Target: deoxyuridine 5'-triphosphate nucleotidohydrolase

Target sequence: MPVPTNKSVLQIAKLTQDAIIPTRGSAQSAGLDLYSSEEAWIPALGKFLVKTGLSIALPDGCYGRVAPRSGLSSKHFVDVGAGVIDQDYRGEVKVLLFNFNRVDYHVKKGDRIAQLICEKISIPEIKEVEELSETDRGAGGFGSTGTN

Starting minibinder: SEAARAEHERNGKEFARIVRENIQLAREEGLSDDLRERLEQIVPWAARNFPESEELRELAAQIRELLQ

Structure prediction before any mutation:
């Protein structure tokens, strides 16, 4: 049996009895399914911030990304707005849903509405400098002045 | 399957129609904050869900121009 490595832990608290603990579809899934704690109607051509009833403590060195899941199929024209959860955020996790369709979209209590991915990040200190070191690319790339 | 591919293609065409209507609304009435936000979200969503659609790529380019 291999020696256990340092494993990160995502701590989760229910803020309401309607909250559902996030689940992983398989052991290798990148994200945890997030469930709606409420019934909601996302207006046609509109958006709605859906409550999960959860508070979380992300592992050190991670932020939480709220991302779309495949179960919100392309046929419903609903997307998850970008969501960043800082490591020290202890408020309720909410999911912003955009409805691109011309009809209201019904979110039922307990529906899987997004996934939560714990992503490792670097949080560097900022150092302003007068000049940056040169690279092979320099200032080249898309959007250069086109001096060639 | 053939049925899944056909349904996907129908969904792409229906979505393109919706996007064209949103672009027309922006051109006729201008960009409200809500419409700007929606169009900003539409572009990456269309690319993820209908990467094969030439029409949606063209519409995304039109959206990017509107948002400048």
């Amino acid at each position: 049996m291999p020696v256990p490595t340092n494993k990160s832990v995502l701590q989760i608290a229910k803020l309401t009895q309607d909250a559902i603990i996030p689940t992983r579809g398989s052991a290798q899934s990148a994200g945890l399914d997030l469930y709606s704690s409420e019934e909601a109607w996302i207006p046609a051509l509109g958006k709605f911030l859906v409550k999960t009833g959860l508070s979380i403590a992300l592992p050190d060195g991670c932020y939480g990304r709220v991302a779309p899941r495949s179960g919100l199929s392309s046929k419903h024209f609903v997307d998850v707005g970008a969501g960043v959860i800082d490591q020290d955020y202890r408020g309720e996790v909410k999911v912003l849903l955009f409805n691109f369709n011309r009809v209201d979209y019904h979110v039922k209590k307990g529906d899987r509405i997004a996934q939560l991915i714990c992503e490792k990040i670097s949080i560097p200190e900022i150092k302003e400098v007068e000049e940056l070191s040169e690279t092979d690319r320099g200032a080249g790339g898309f959007g250069s002045t086109g001096t060639n | 399957s053939e049925a899944a591919r056909a349904e996907h293609e129908r969904n792409g065409k229906e979505f393109a129609r919706i996007v064209r209507e949103n672009i027309q609304l922006a051109r006729e009435e201008g960009l409200s904050d809500d419409l700007r936000e929606r169009l900003e979200q539409i572009v990456p969503w269309a690319a993820r869900n209908f990467p094969e659609s030439e029409e949606l790529r063209e519409l995304a380019a039109q959206i990017r121009e509107l948002l400048q």

All structures and binding outcomes here come from computed models of the interface, not from measurement.

## Variant 1: Glu14→Met

One would expect the Glu14→Met variant to bind more weakly than the starting design, which remains the running best. In binder helix 1, Glu14 rests against target Phe77 and forms a salt bridge with target Arg102. Methionine could offer nonpolar contact but cannot pair with arginine. The variant has no reliable pose, so blaming the lost charge is an inference.

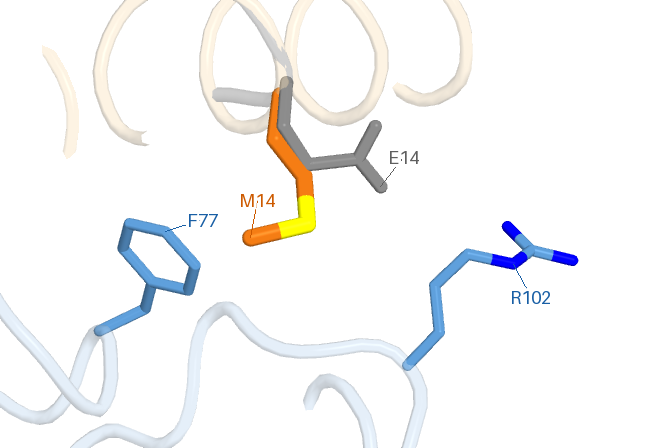
Glu14→Met beside target Phe77 and Arg102, with the old side chain gray, the new one orange and target residues blue. These views use one predicted model apiece and draw its polar contacts as dashes; the text counts only contacts that most of the models share.

## Variant 2: Gln41→Ser

With Gln41→Ser in place, the binder is predicted to bind far worse. Gln41, in binder helix 2, hydrogen-bonds to target Asp79 and lies against target Phe98 and Phe100. No dependable complex emerges with serine, which is polar but probably too short to reach these partners.

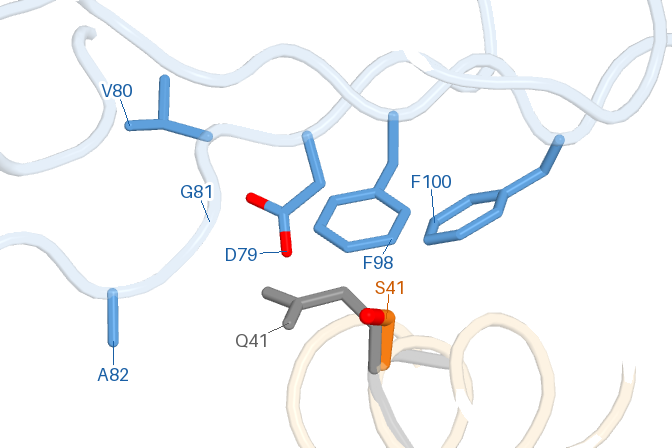
Gln41→Ser laid onto the earlier pose, near target Asp79, Phe98 and Phe100.

## Variant 3: Glu7→Trp

Once Glu7→Trp is introduced, binding is expected to decrease relative to the running best. Glu7, in binder helix 1, only grazes target Lys75, and the variant's placement is uncertain, so the contacts explain little. Added bulk or the loss of a negative charge near the lysine may contribute.

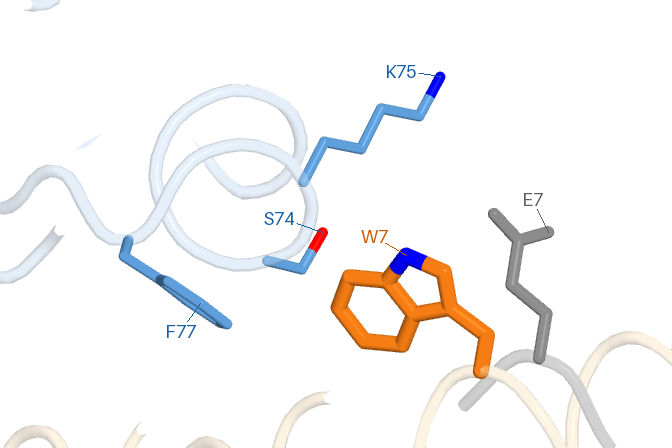
Glu7→Trp with target Ser74, Lys75 and Phe77.

## Variant 4: Glu37→Ile

Were the binder to take on Glu37→Ile, the predicted result would be a large loss of binding. From helix 2, Glu37 contacts target Lys47 and Phe98 and forms a salt bridge with the lysine. The new contacts are unresolved, but isoleucine cannot supply that charge pair, which likely accounts for part of the loss.

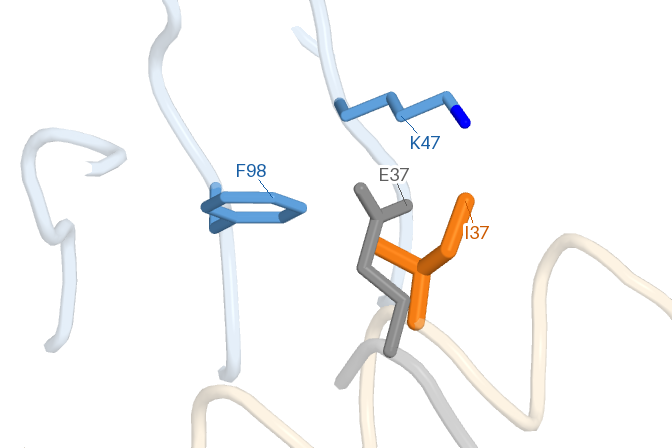
Glu37→Ile beside target Lys47 and Phe98.

## Variant 5: Glu37→Leu

For modelled binding to the target, Glu37→Leu is detrimental. Leucine also gives up the salt bridge to target Lys47 and yields no trustworthy pose. It costs less than isoleucine, perhaps because it suits a helix better than a β-branched residue does. Both results point to a need for the carboxylate.

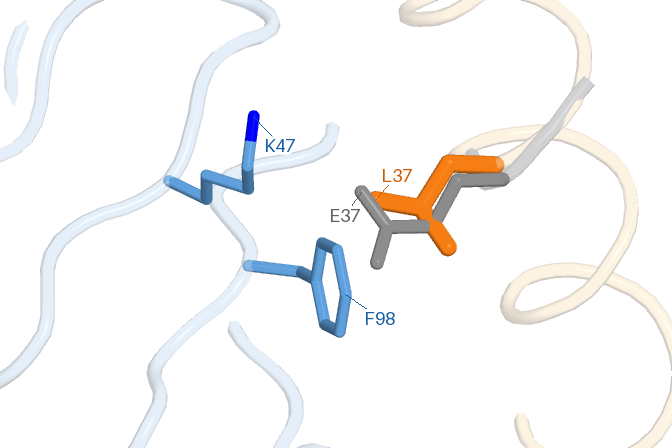
Glu37→Leu beside target Lys47 and Phe98.

## Variant 6: Phe15→Tyr

Should Phe15→Tyr be adopted, the target is predicted to be held much more weakly. Phe15, in binder helix 1, nestles against target Phe77 and Phe100. Tyrosine adds only a hydroxyl, yet the binder can no longer be placed with confidence. This aromatic cluster may offer that group neither room nor a hydrogen-bond partner.

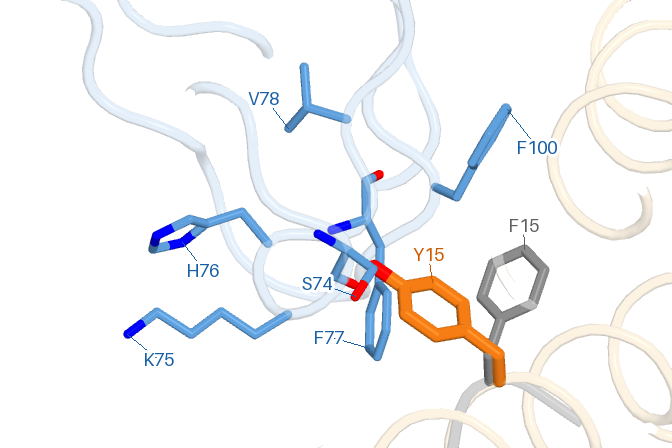
Phe15→Tyr laid onto the earlier pose, with target residues including Ser74, Phe77 and Phe100.

## Variant 7: Phe15→Glu

One would expect the Phe15→Glu variant to bind far more weakly than the running best. The binder ring that meets target Phe77 and Phe100 gives way to a carboxylate, and the pose becomes uncertain. The likely costs are lost aromatic packing and the removal of water from a charged group.

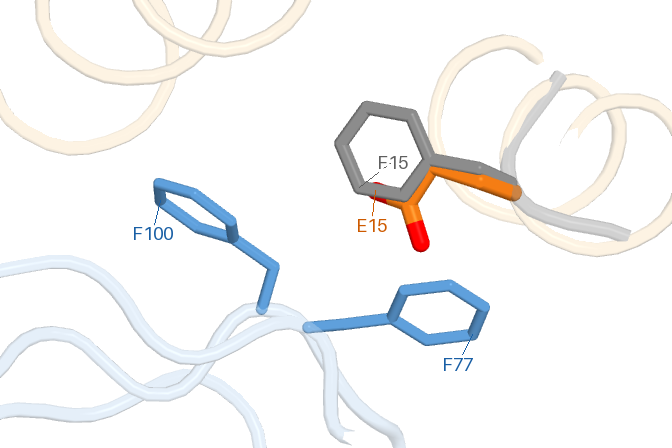
Phe15→Glu laid onto the earlier pose, near target Phe77 and Phe100.

## Variant 8: Glu14→Asp

With Glu14→Asp in place, the binder is predicted to bind worse. Aspartate keeps the charge but is one methylene shorter, and its contacts cannot be assigned. Taken with the methionine result, this suggests that binder position 14 needs both charge and reach to pair with target Arg102 while touching target Phe77.

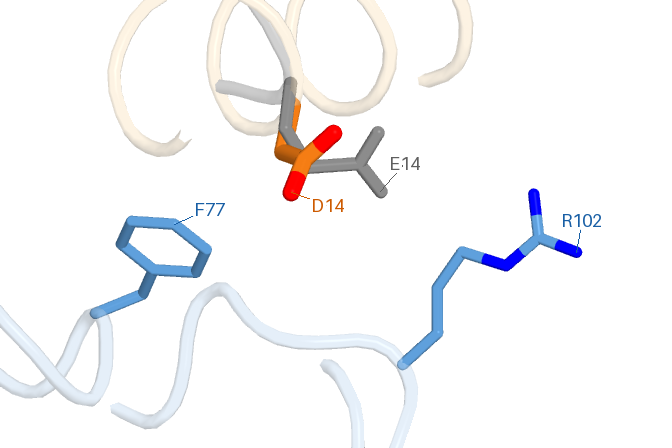
Glu14→Asp with target Phe77 and Arg102.

## Variant 9: Gln41→Phe

Once Gln41→Phe is introduced, binding is expected to fall sharply. A ring might seem a good match for target Phe98 and Phe100, but it cannot replace glutamine's hydrogen bond to target Asp79. No convincing complex is found, and a rigid nonpolar group may fit poorly beside that acid.

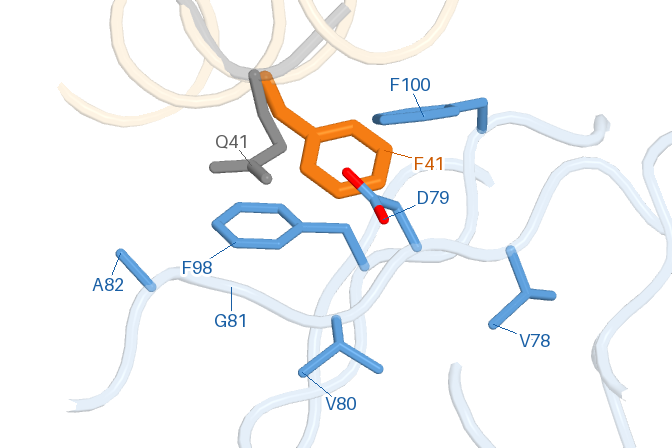
Gln41→Phe laid onto the earlier pose, near target Asp79, Phe98 and Phe100.

## Variant 10: Ile42→Tyr

Were the binder to take on Ile42→Tyr, the computed result would be a large loss of binding. Ile42, in helix 2, presents a compact hydrophobic surface to target Phe100. The much longer tyrosine may crowd that ring, though there is no reliable pose to confirm a clash.

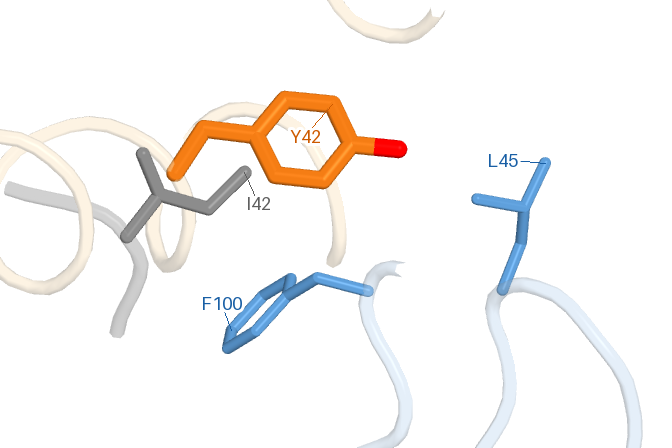
Ile42→Tyr beside target Leu45 and Phe100.

## Variant 11: Gln41→Ile

For predicted binding, Gln41→Ile is strongly detrimental. Isoleucine could in principle meet target Phe98 and Phe100, but it offers nothing polar to target Asp79, and its placement is unresolved. Alongside serine and phenylalanine, it suggests that binder position 41 needs length and a polar tip together.

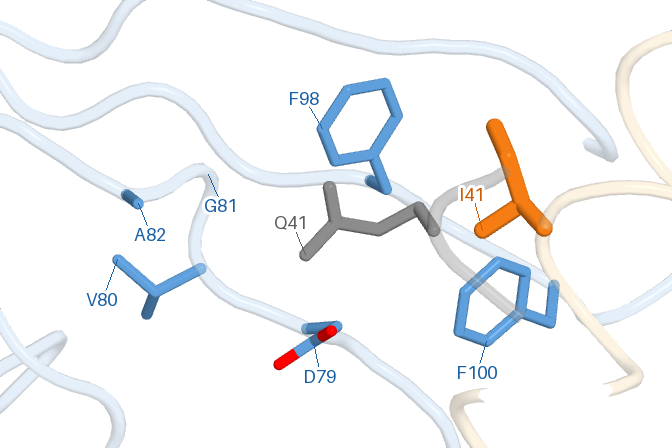
Gln41→Ile with target Asp79, Phe98 and Phe100.

## Variant 12: Asn11→Trp

Should Asn11→Trp be adopted, the target is expected to be held more weakly. Asn11, in binder helix 1, sits against target Lys75 and Phe77. The variant gives no clear binding geometry, possibly because the indole is too large for this spot. The starting design is still the running best.

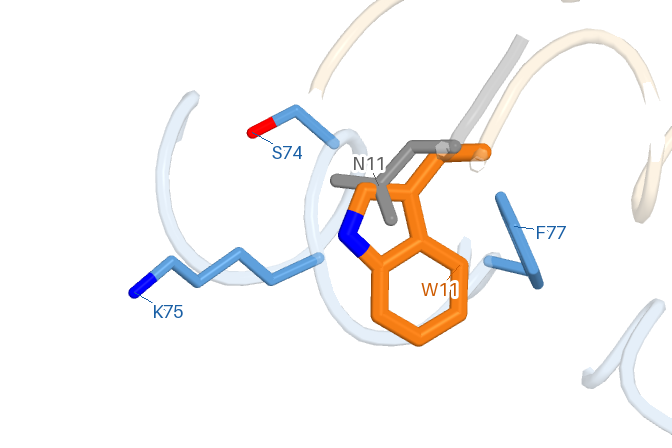
Asn11→Trp near target Ser74, Lys75 and Phe77.

## Variant 13: Asn49→Val

One would expect the Asn49→Val variant to bind more tightly than the running best. At the end of binder helix 2, valine touches target Ser74 just as asparagine does. Elsewhere, binder Asn11 gains a hydrogen bond to the backbone of that serine, while binder Trp45 loses contact with it. The benefit may therefore come from a small resettling of the interface around the compact nonpolar side chain. Val49 is carried forward.

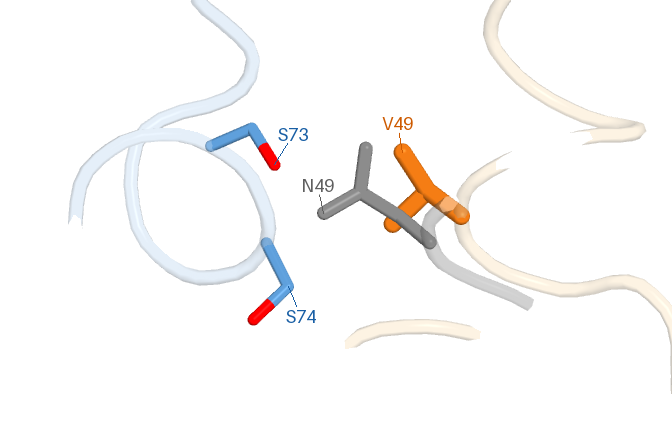
Asn49→Val beside target Ser73 and Ser74.

## Variant 14: Arg38→Phe

With Arg38→Phe in place, the binder is predicted to bind far worse than the Val49 running best. Arg38, in binder helix 2, hydrogen-bonds to the backbone of target Leu45 and lies along that residue and target Phe100. Phenylalanine's ring cannot donate this bond, a plausible cause of the loss, although the new contacts are unknown.

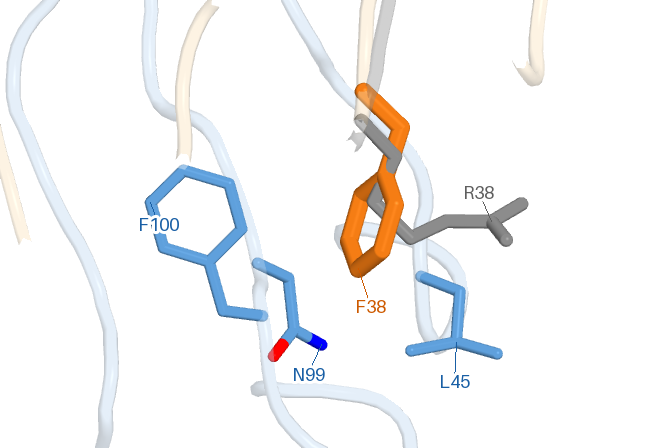
Arg38→Phe with target Leu45, Asn99 and Phe100.

## Variant 15: Phe15→Leu

Once Phe15→Leu is introduced, binding is expected to drop steeply relative to the running best. Leucine stays hydrophobic but lacks the broad ring that meets target Phe77 and Phe100, and no dependable pose results. With tyrosine and glutamate also faring badly, the site appears to require phenylalanine's shape as well as its nonpolar character.

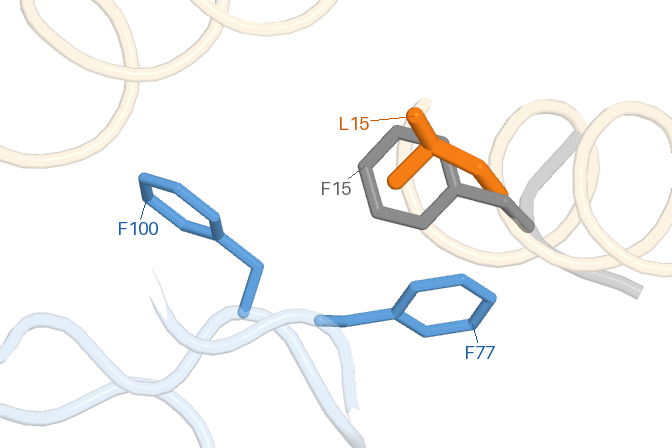
Phe15→Leu beside target Phe77 and Phe100.

## Variant 16: Gln41→Arg

Were the binder to take on Gln41→Arg, the predicted result would be a large improvement in binding. In the running best, Gln41 contacts target Phe98 and Phe100 but no longer shows its hydrogen bond to target Asp79. Arginine keeps both ring contacts. Binder Val49 now also reaches target Ser73, and binder Phe50, in a loop, meets target Phe77, while binder Glu37 loses its packing against target Lys47.

Arginine has the length and polar tip that serine, phenylalanine and isoleucine fail to combine. Its charge may also complement nearby target Asp79, but no salt bridge between them is modelled, so this remains an inference. Arg41 joins Val49 in the running best.

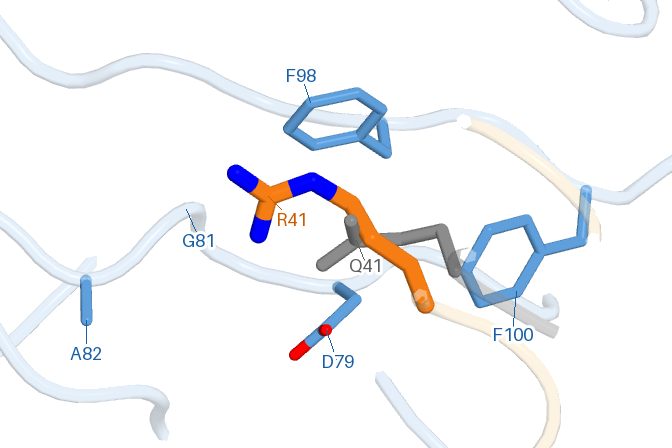
Gln41→Arg with target Asp79, Phe98 and Phe100.

## Variant 17: Trp45→Phe

For modelled binding to the target, Trp45→Phe is beneficial. In binder helix 2, both side chains contact target Ser73, Phe77, Asp79 and Phe100, so the contacts alone do not explain the gain. The smaller ring may fit the same space more comfortably. Phe45 is carried forward.

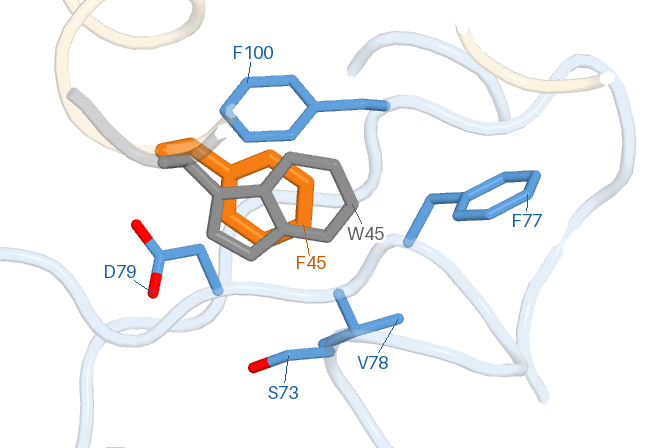
Trp45→Phe among target Ser73, Phe77, Asp79 and Phe100.

## Overall best design

The best design combines Gln41→Arg, Trp45→Phe and Asn49→Val. Its interface is modelled with confidence, and it is predicted to bind far better than the start.

Final sequence: SEAARAEHERNGKEFARIVRENIQLAREEGLSDDLRERLERIVPFAARVFPESEELRELAAQIRELLQ

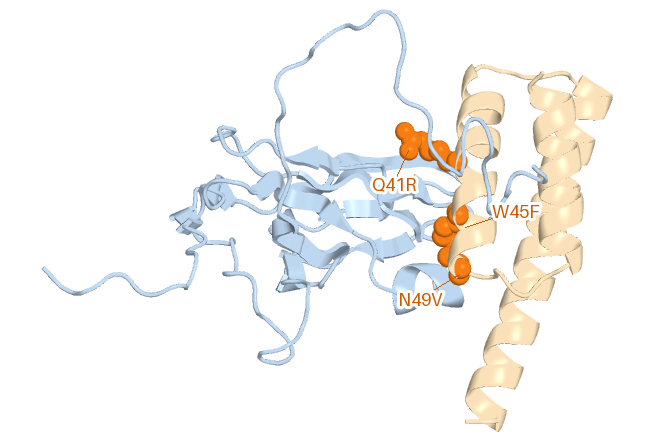
The final complex, with the target pale blue, the binder pale orange and binder Arg41, Phe45 and Val49 as orange spheres.

## What this target wants from a binder

The predictions favor close nonpolar packing around target Phe77, Phe98 and Phe100. Binder Phe15 and Phe45 each bridge target Phe77 and Phe100, supported by binder Ile18, Ile42 and Phe50. Phenylalanine is preferred at binder positions 15 and 45, and compact aliphatic residues do well at 42 and 49. Position 41 favors a long, flexible side chain with a polar end, with arginine the best of those tried.

Polar contacts surround this core. Binder Glu14 and Glu21 pair with target Arg102, binder Glu37 with target Lys47, and binder Arg48 with target Asp79. Binder Asn11 and Arg38 hydrogen-bond to the target backbone at Ser74 and Leu45, respectively. Binder positions 18, 21, 48 and 50 are not varied, so their roles rest on modelled contacts alone.

The predictions argue against removing the binder's acids at 14 and 37, shortening Glu14, or replacing Phe15, even conservatively. They also disfavor short or purely nonpolar side chains at 41, and bulky aromatics at 7, 11, 38 and 42.